The target, a polyketide cyclase/dehydrase from Actinomycetes, had the sequence: MASIRHEIVIDASPDHIWDVLRDVGAVHERLLPGRVTATRIEGDQRFLTFPDGHVIRELIVAIDDDARRLAYSVVEGSRPPLTHHHASFEVLARGDGTGRLIWTTDVLPHALAAEIRIRVERGAAEMKQTIEAAAGGRAAG

The starting design, a 90-residue minibinder, had the sequence: MKVKDMSSDERWNLAHDLVLEAAREYIKEEGSDDVDEEDFKEYLKEFAKKRGYPSEDVNDEFFDPIFFDMGFEDIIKFVADQVLPDRRRR

The site on the target comprised helical residues A114, E115, I118, R119, E121, R122 and E126, strand residue H54, and loop residues G34, R35, P51, R79, P80 and P81. Binder helix 1 met target R79, P80 and E115, helix 3 met R35, P51 and R119, and helix 4 lay against A114, E115, I118 and R122. All structures and binding changes described here were predicted computationally, not observed. Throughout, substituted residues belong to the binder and their contact partners to the target. Each candidate was built on and compared with the template, the best design up to that point.

The first candidate combined K77R and F78L in helix 4. K77 had no stable contact, while F78 rested on target A114, E115 and I118. The pair improved predicted binding and was carried forward. R77 formed a salt bridge with E121 and L78 covered the same patch as before, although binder F68 lost contacts. The longer reach of arginine or a better fit of leucine may have been responsible.

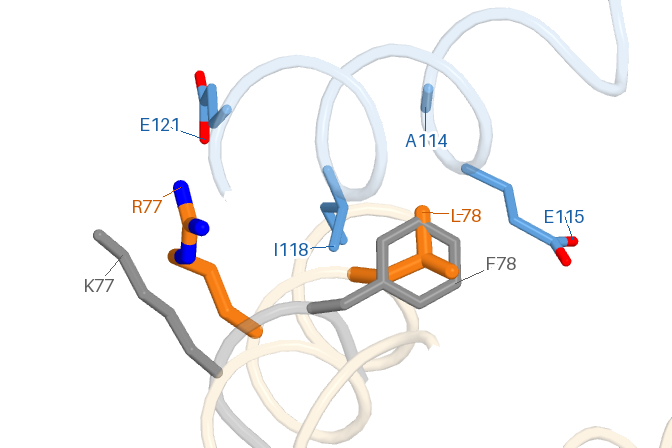
K77R and F78L with target A114, E115, I118 and E121, showing old side chains in gray, new ones in orange and target residues in blue. Each close-up shows one of several predicted models, with close polar atoms joined by dashes; the discussion ignores those that don't recur across predictions.

D9T and D74L replaced aspartates that formed a salt bridge with target R79 and lay against I118, respectively. Against the template, predicted binding was weaker. T9 only grazed H54 and R79, while L74 contacted I118 and R122. Binder S8 also lost its hydrogen bond to R79, and binder D69 its hold on R119, suggesting a cost from reduced polar pairing with the target's arginines.

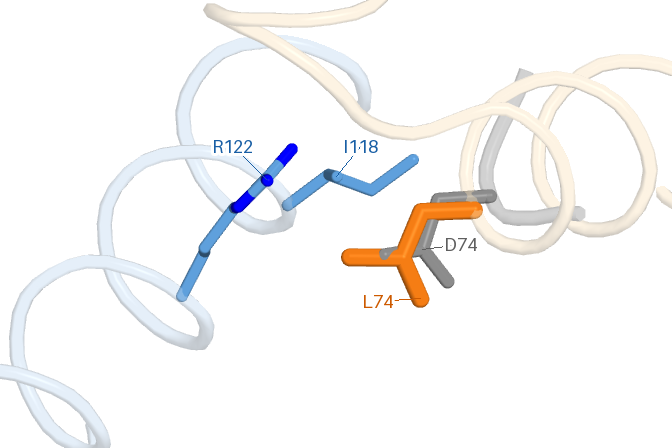
D74L with target I118 and R122.

The next candidate carried D9E, lengthening the partner of target R79, and L78H, at the leucine covering A114, E115 and I118. By the model's reckoning, it was a far weaker binder than the template. H78 stayed on the patch, but E9 had no lasting contact, and binder S8 and R77 lost their bonds to R79 and E121. A polar ring probably suited the largely nonpolar patch poorly.

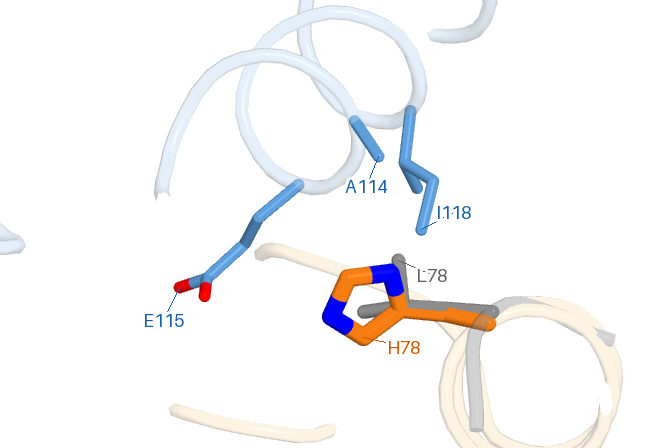
L78H with target A114, E115 and I118.

F68E and M70E introduced acids into helix 3 and the following loop. F68 had rested on target R35, while M70 touched E115, I118 and R119 and had a backbone hydrogen bond with R122. With these substitutions, the target was expected to be held more weakly. E68 made no stable contact, and E70 paired with R119 but sat near the like-charged E115. Lost nonpolar contact and repulsion plausibly outweighed the new salt bridge.

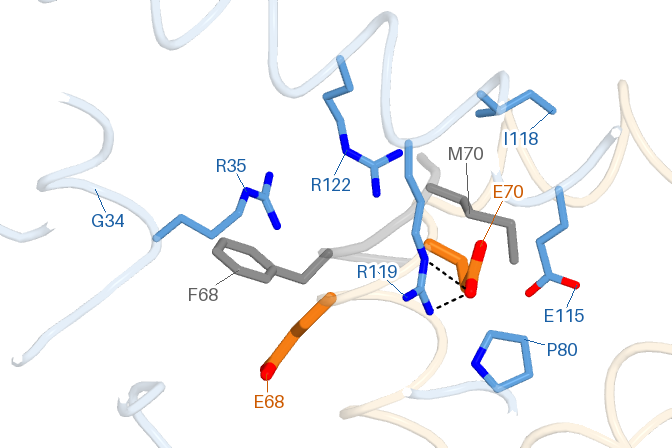
F68E and M70E with nearby target residues, including R35, E115, R119 and R122.

S8Q and D9E changed neighbors that held target R79 through hydrogen bonds and a salt bridge, respectively. They left predicted binding about as good, and the template was retained. Q8 hydrogen-bonded to the backbone of target D52, E9 found no steady partner, and binder F68 regained contacts with R35 and P51. These gains may have offset the losses at target R79, I118 and R119.

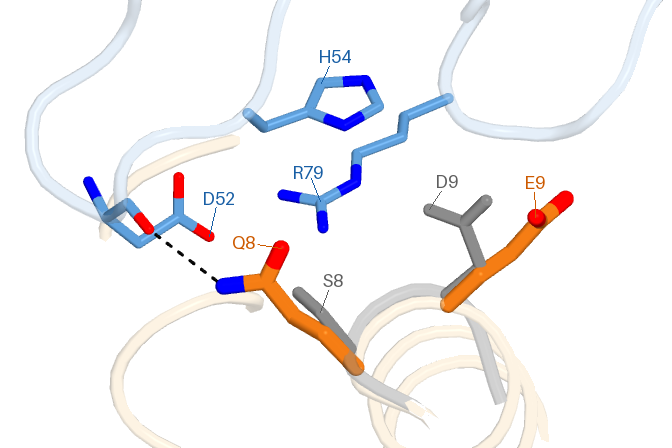
S8Q and D9E with target D52, H54 and R79.

D81M in helix 4 and R87Y in a loop altered positions with no stable target contact. This pair improved modelled binding, and the candidate became the template. M81 brushed target I118, while Y87 stayed unengaged. Binder D69 gained a backbone hydrogen bond with R35, though some other contacts lapsed. A nonpolar side chain may have suited the vicinity of I118 better than an acid, but the contacts did not clearly explain the gain.

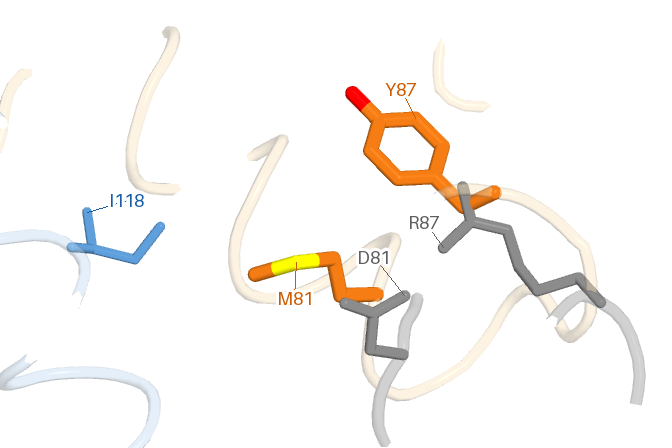
D81M and R87Y with target I118.

G71S changed a loop glycine that grazed target R122, and L78M changed the leucine on A114, E115 and I118. Relative to the template, computed binding was roughly equivalent, and neither substitution was kept. S71 still only grazed R122, and M78 occupied the same patch while nearby contacts rearranged. Position 78 apparently tolerated another flexible, nonpolar side chain.

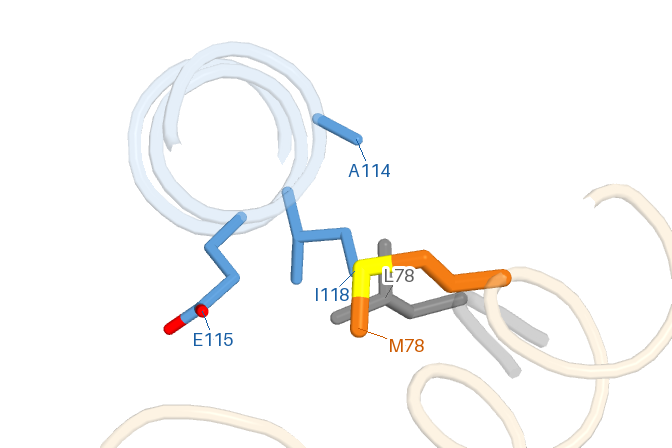
L78M with target A114, E115 and I118.

D69K was paired with M81W. D69 had a salt bridge with target R119 and a backbone hydrogen bond with R35, and M81 lightly touched I118. The model judged this candidate a far weaker binder than the template. K69 lost both bonds and lay against the like-charged R119, while W81 made no lasting contact. Repulsion was a likely cause, although the tryptophan could have contributed.

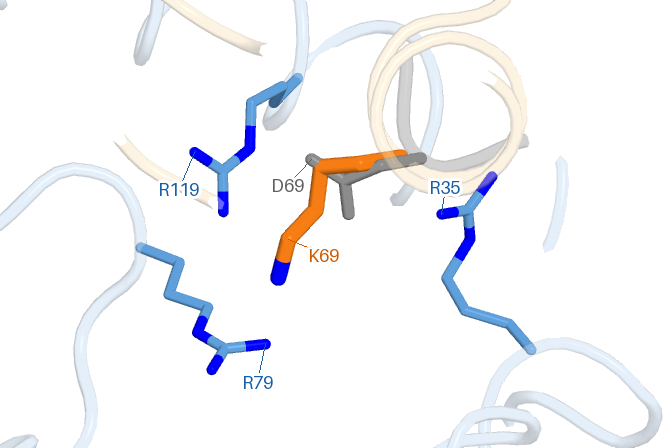
D69K with target R35, R79 and R119.

H16R replaced a histidine that touched and hydrogen-bonded to target E115, and D69E lengthened the aspartate engaging R35 and R119. Had they been adopted, the target would have been held far more weakly, according to the prediction. R16 formed a salt bridge with E115 and reached P80. E69 kept the R119 bridge but lost the R35 bond and approached the like-charged target D52. That placement may have been costly, but its effect could not be separated from that of H16R.

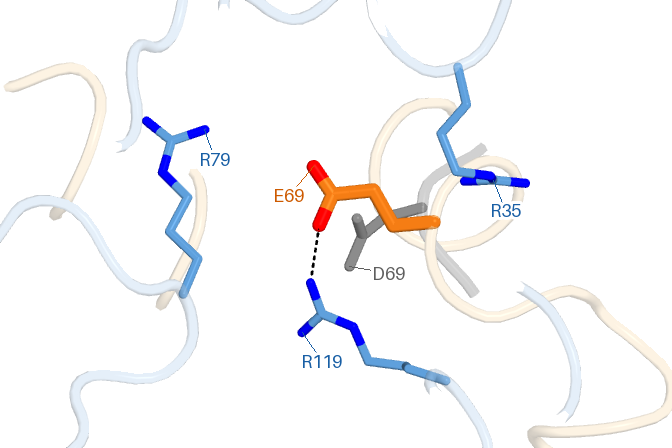
D69E with target R35, R79 and R119.

D74L and L78R both fell in helix 4, where D74 touched target I118 and paired with R122, and L78 covered A114, E115 and I118. They left the design a far weaker predicted binder. The model could not place it reliably on the target, so no new contacts could be assigned. Removing an acid beside R122 while putting a charge on the nonpolar patch may have disrupted docking.

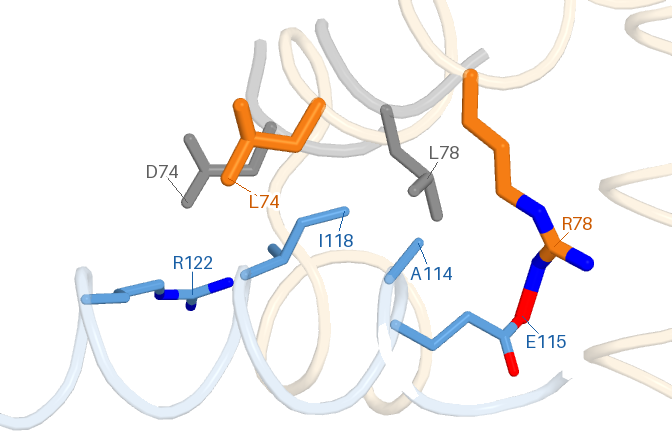
D74L and L78R with target A114, E115, I118 and R122.

S55A and G71Y were loop substitutions; S55 had no stable contact and G71 only skimmed target R122. Together they improved predicted binding, and both entered the template. Y71 lay against R122 and hydrogen-bonded to E126, and binder E73 gained a salt bridge with R122, although binder D69 lost its bridge to R119. Since A55 remained unengaged, the tyrosine was the likelier contributor, offering a ring to the arginine and a hydroxyl to the glutamate.

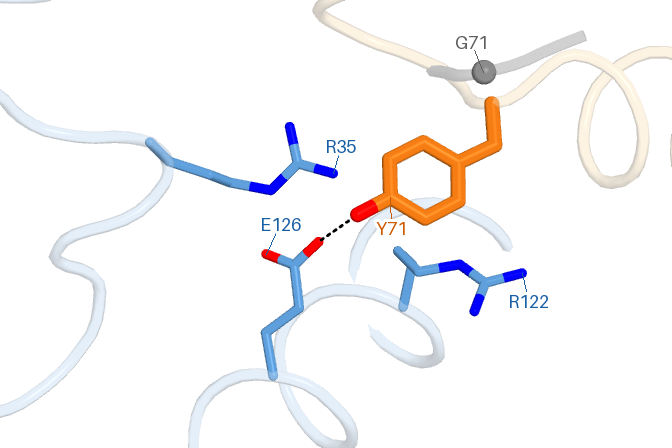
G71Y with target R35, R122 and E126.

M70R and L78N replaced the methionine lying on target E115 and R119 and the leucine on A114, E115 and I118. Compared with the template, modelled binding was far weaker. R70 sat against the like-charged R122, N78 scarcely reached its patch, and binder Y71 lost its contacts with R122 and E126. Repulsion and the loss of nonpolar packing probably acted together.

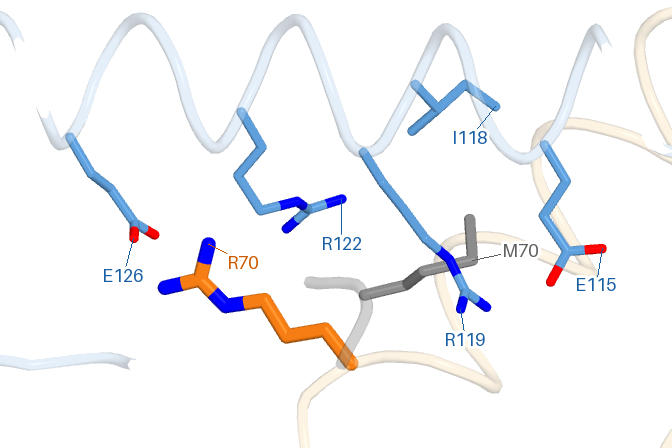
M70R with target E115, I118, R119, R122 and E126.

W12L was combined with R77K. W12 had lain against target R79 and P80, while R77 touched I118 and paired with E121. By the model's estimate, this was a far weaker binder than the template. L12 contacted only R79, binder S8 and D9 lost their bonds to that arginine, and K77 kept E121 but not I118. The broad indole may have held R79 in place for its polar partners, although W12L was not tested alone.

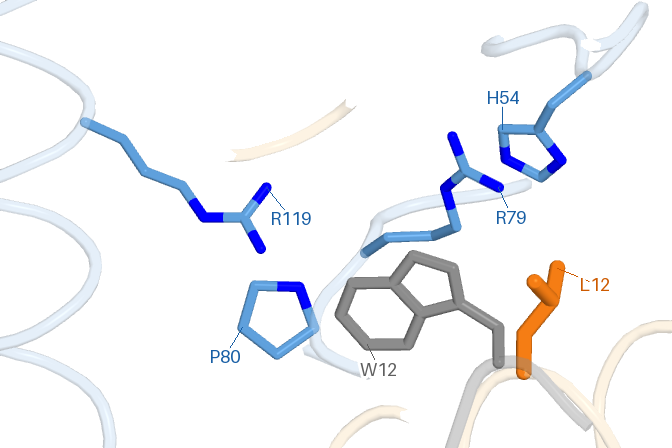
W12L with target H54, R79, P80 and R119.

F68W enlarged a residue that touched target P51 and had a backbone hydrogen bond with R35, and D74F replaced the aspartate engaging I118 and R122. With both in place, the target was predicted to be held more weakly. W68 kept P51 but lost the R35 bond. F74 lay against I118 and R122, but the salt bridges to R122 from binder positions 73 and 74 disappeared. Added aromatic surface apparently did not replace these polar interactions.

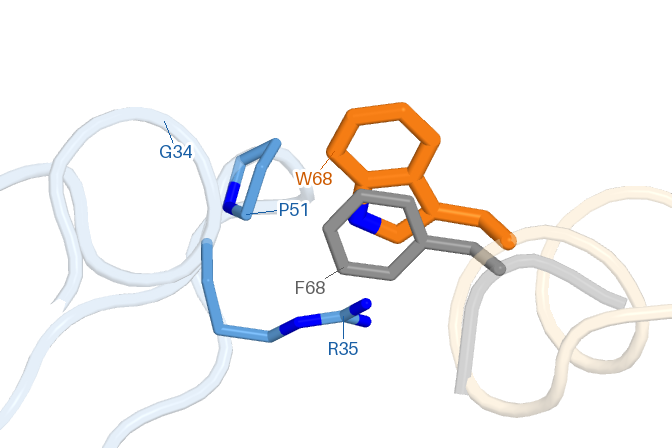
F68W with target G34, R35 and P51.

D9E lengthened the acid paired with target R79, while Y71G removed the side chain engaging R122 and E126. The substitutions left a far weaker binder in the model. E9 again had no stable partner, G71 only brushed R122, and binder E73 and D69 lost their bonds to R122 and R35. Because D9E had been tolerated alongside S8Q, loss of the tyrosine was probably the larger cost.

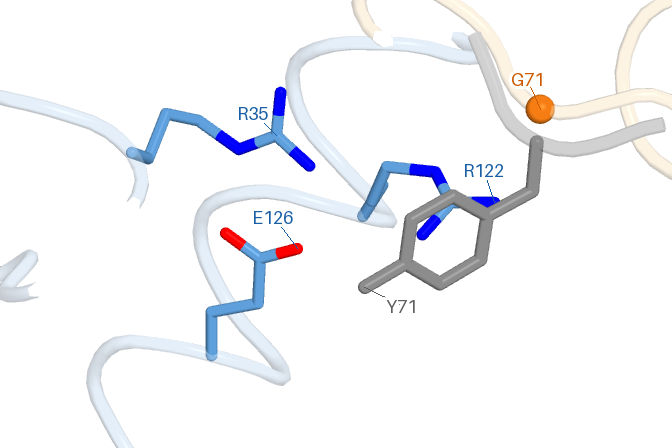
Y71G with target R35, R122 and E126.

D9Q neutralized the partner of target R79, and L78H replaced the leucine on A114, E115 and I118. This combination worsened predicted binding. Q9 made only glancing contact with target H54, G77, S78 and R79, binder S8 lost its hydrogen bond to R79, and H78 remained on the patch. Either the looser hold on R79 or the polarity of histidine could have accounted for the decline.

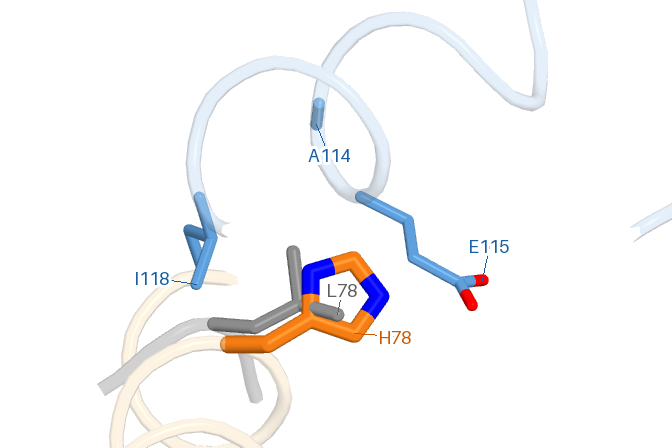
L78H with target A114, E115 and I118.

Y71D and D74W replaced the tyrosine contacting target R122 and E126 and the aspartate contacting I118 and R122. Set against the template, computed binding was weaker. D71 paired with R35 but lay near the like-charged E126. W74 spread over I118, E121 and R122, but R122 lost its salt bridges to binder positions 73 and 74. Repulsion and lost charge pairing were both plausible causes.

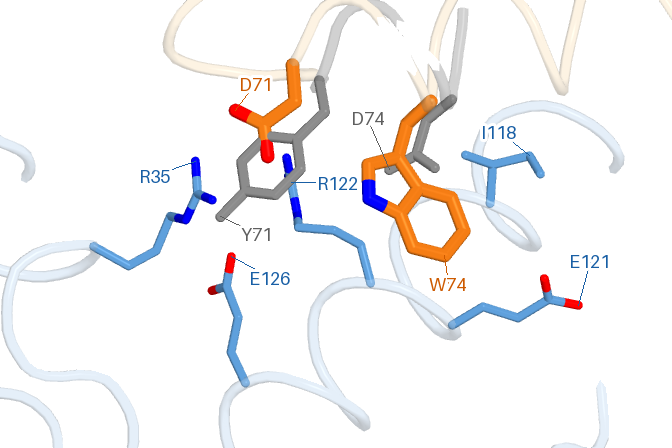
Y71D and D74W with target R35, I118, E121, R122 and E126.

The best design overall carried S55A, G71Y, K77R, F78L, D81M and R87Y. It had a confidently modelled interface and was predicted to bind far better than the starting design. Its sequence was: MKVKDMSSDERWNLAHDLVLEAAREYIKEEGSDDVDEEDFKEYLKEFAKKRGYPAEDVNDEFFDPIFFDMYFEDIIRLVAMQVLPDYRRR

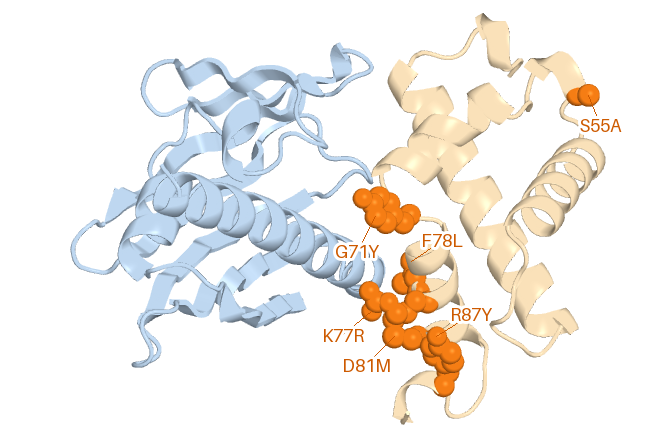
The final complex, with the target in pale blue, the binder in pale orange and side chains that differ from the start as orange spheres.

Taken together, the predictions favored nonpolar packing around target I118, bordered by complementary charges, although substitutions always came in pairs and individual roles were inferred. Binder position 78 was best served by leucine or methionine on target A114, E115 and I118, flanked by methionines at binder positions 70 and 81. Around this patch, the favored binder residues were tyrosine at 71 for target R122 and E126, acids at 73 and 74 for R122, and arginine at 77 for E121 and I118. In helix 1, the best design retained W12 against target R79 and P80, S8 and D9 bonded to R79, and H16 on E115. In helix 3, it retained F68 and D69 beside target R35.

The predictions disfavored candidates with polar or charged residues at binder position 78, either charge at 70, lysine or glutamate at 69, glycine or aspartate in place of Y71, or leucine in place of W12. Every candidate that exchanged binder D74 for a hydrophobic residue was also predicted to bind worse, suggesting that extra bulk was a poor substitute for charge pairing on this arginine-rich surface.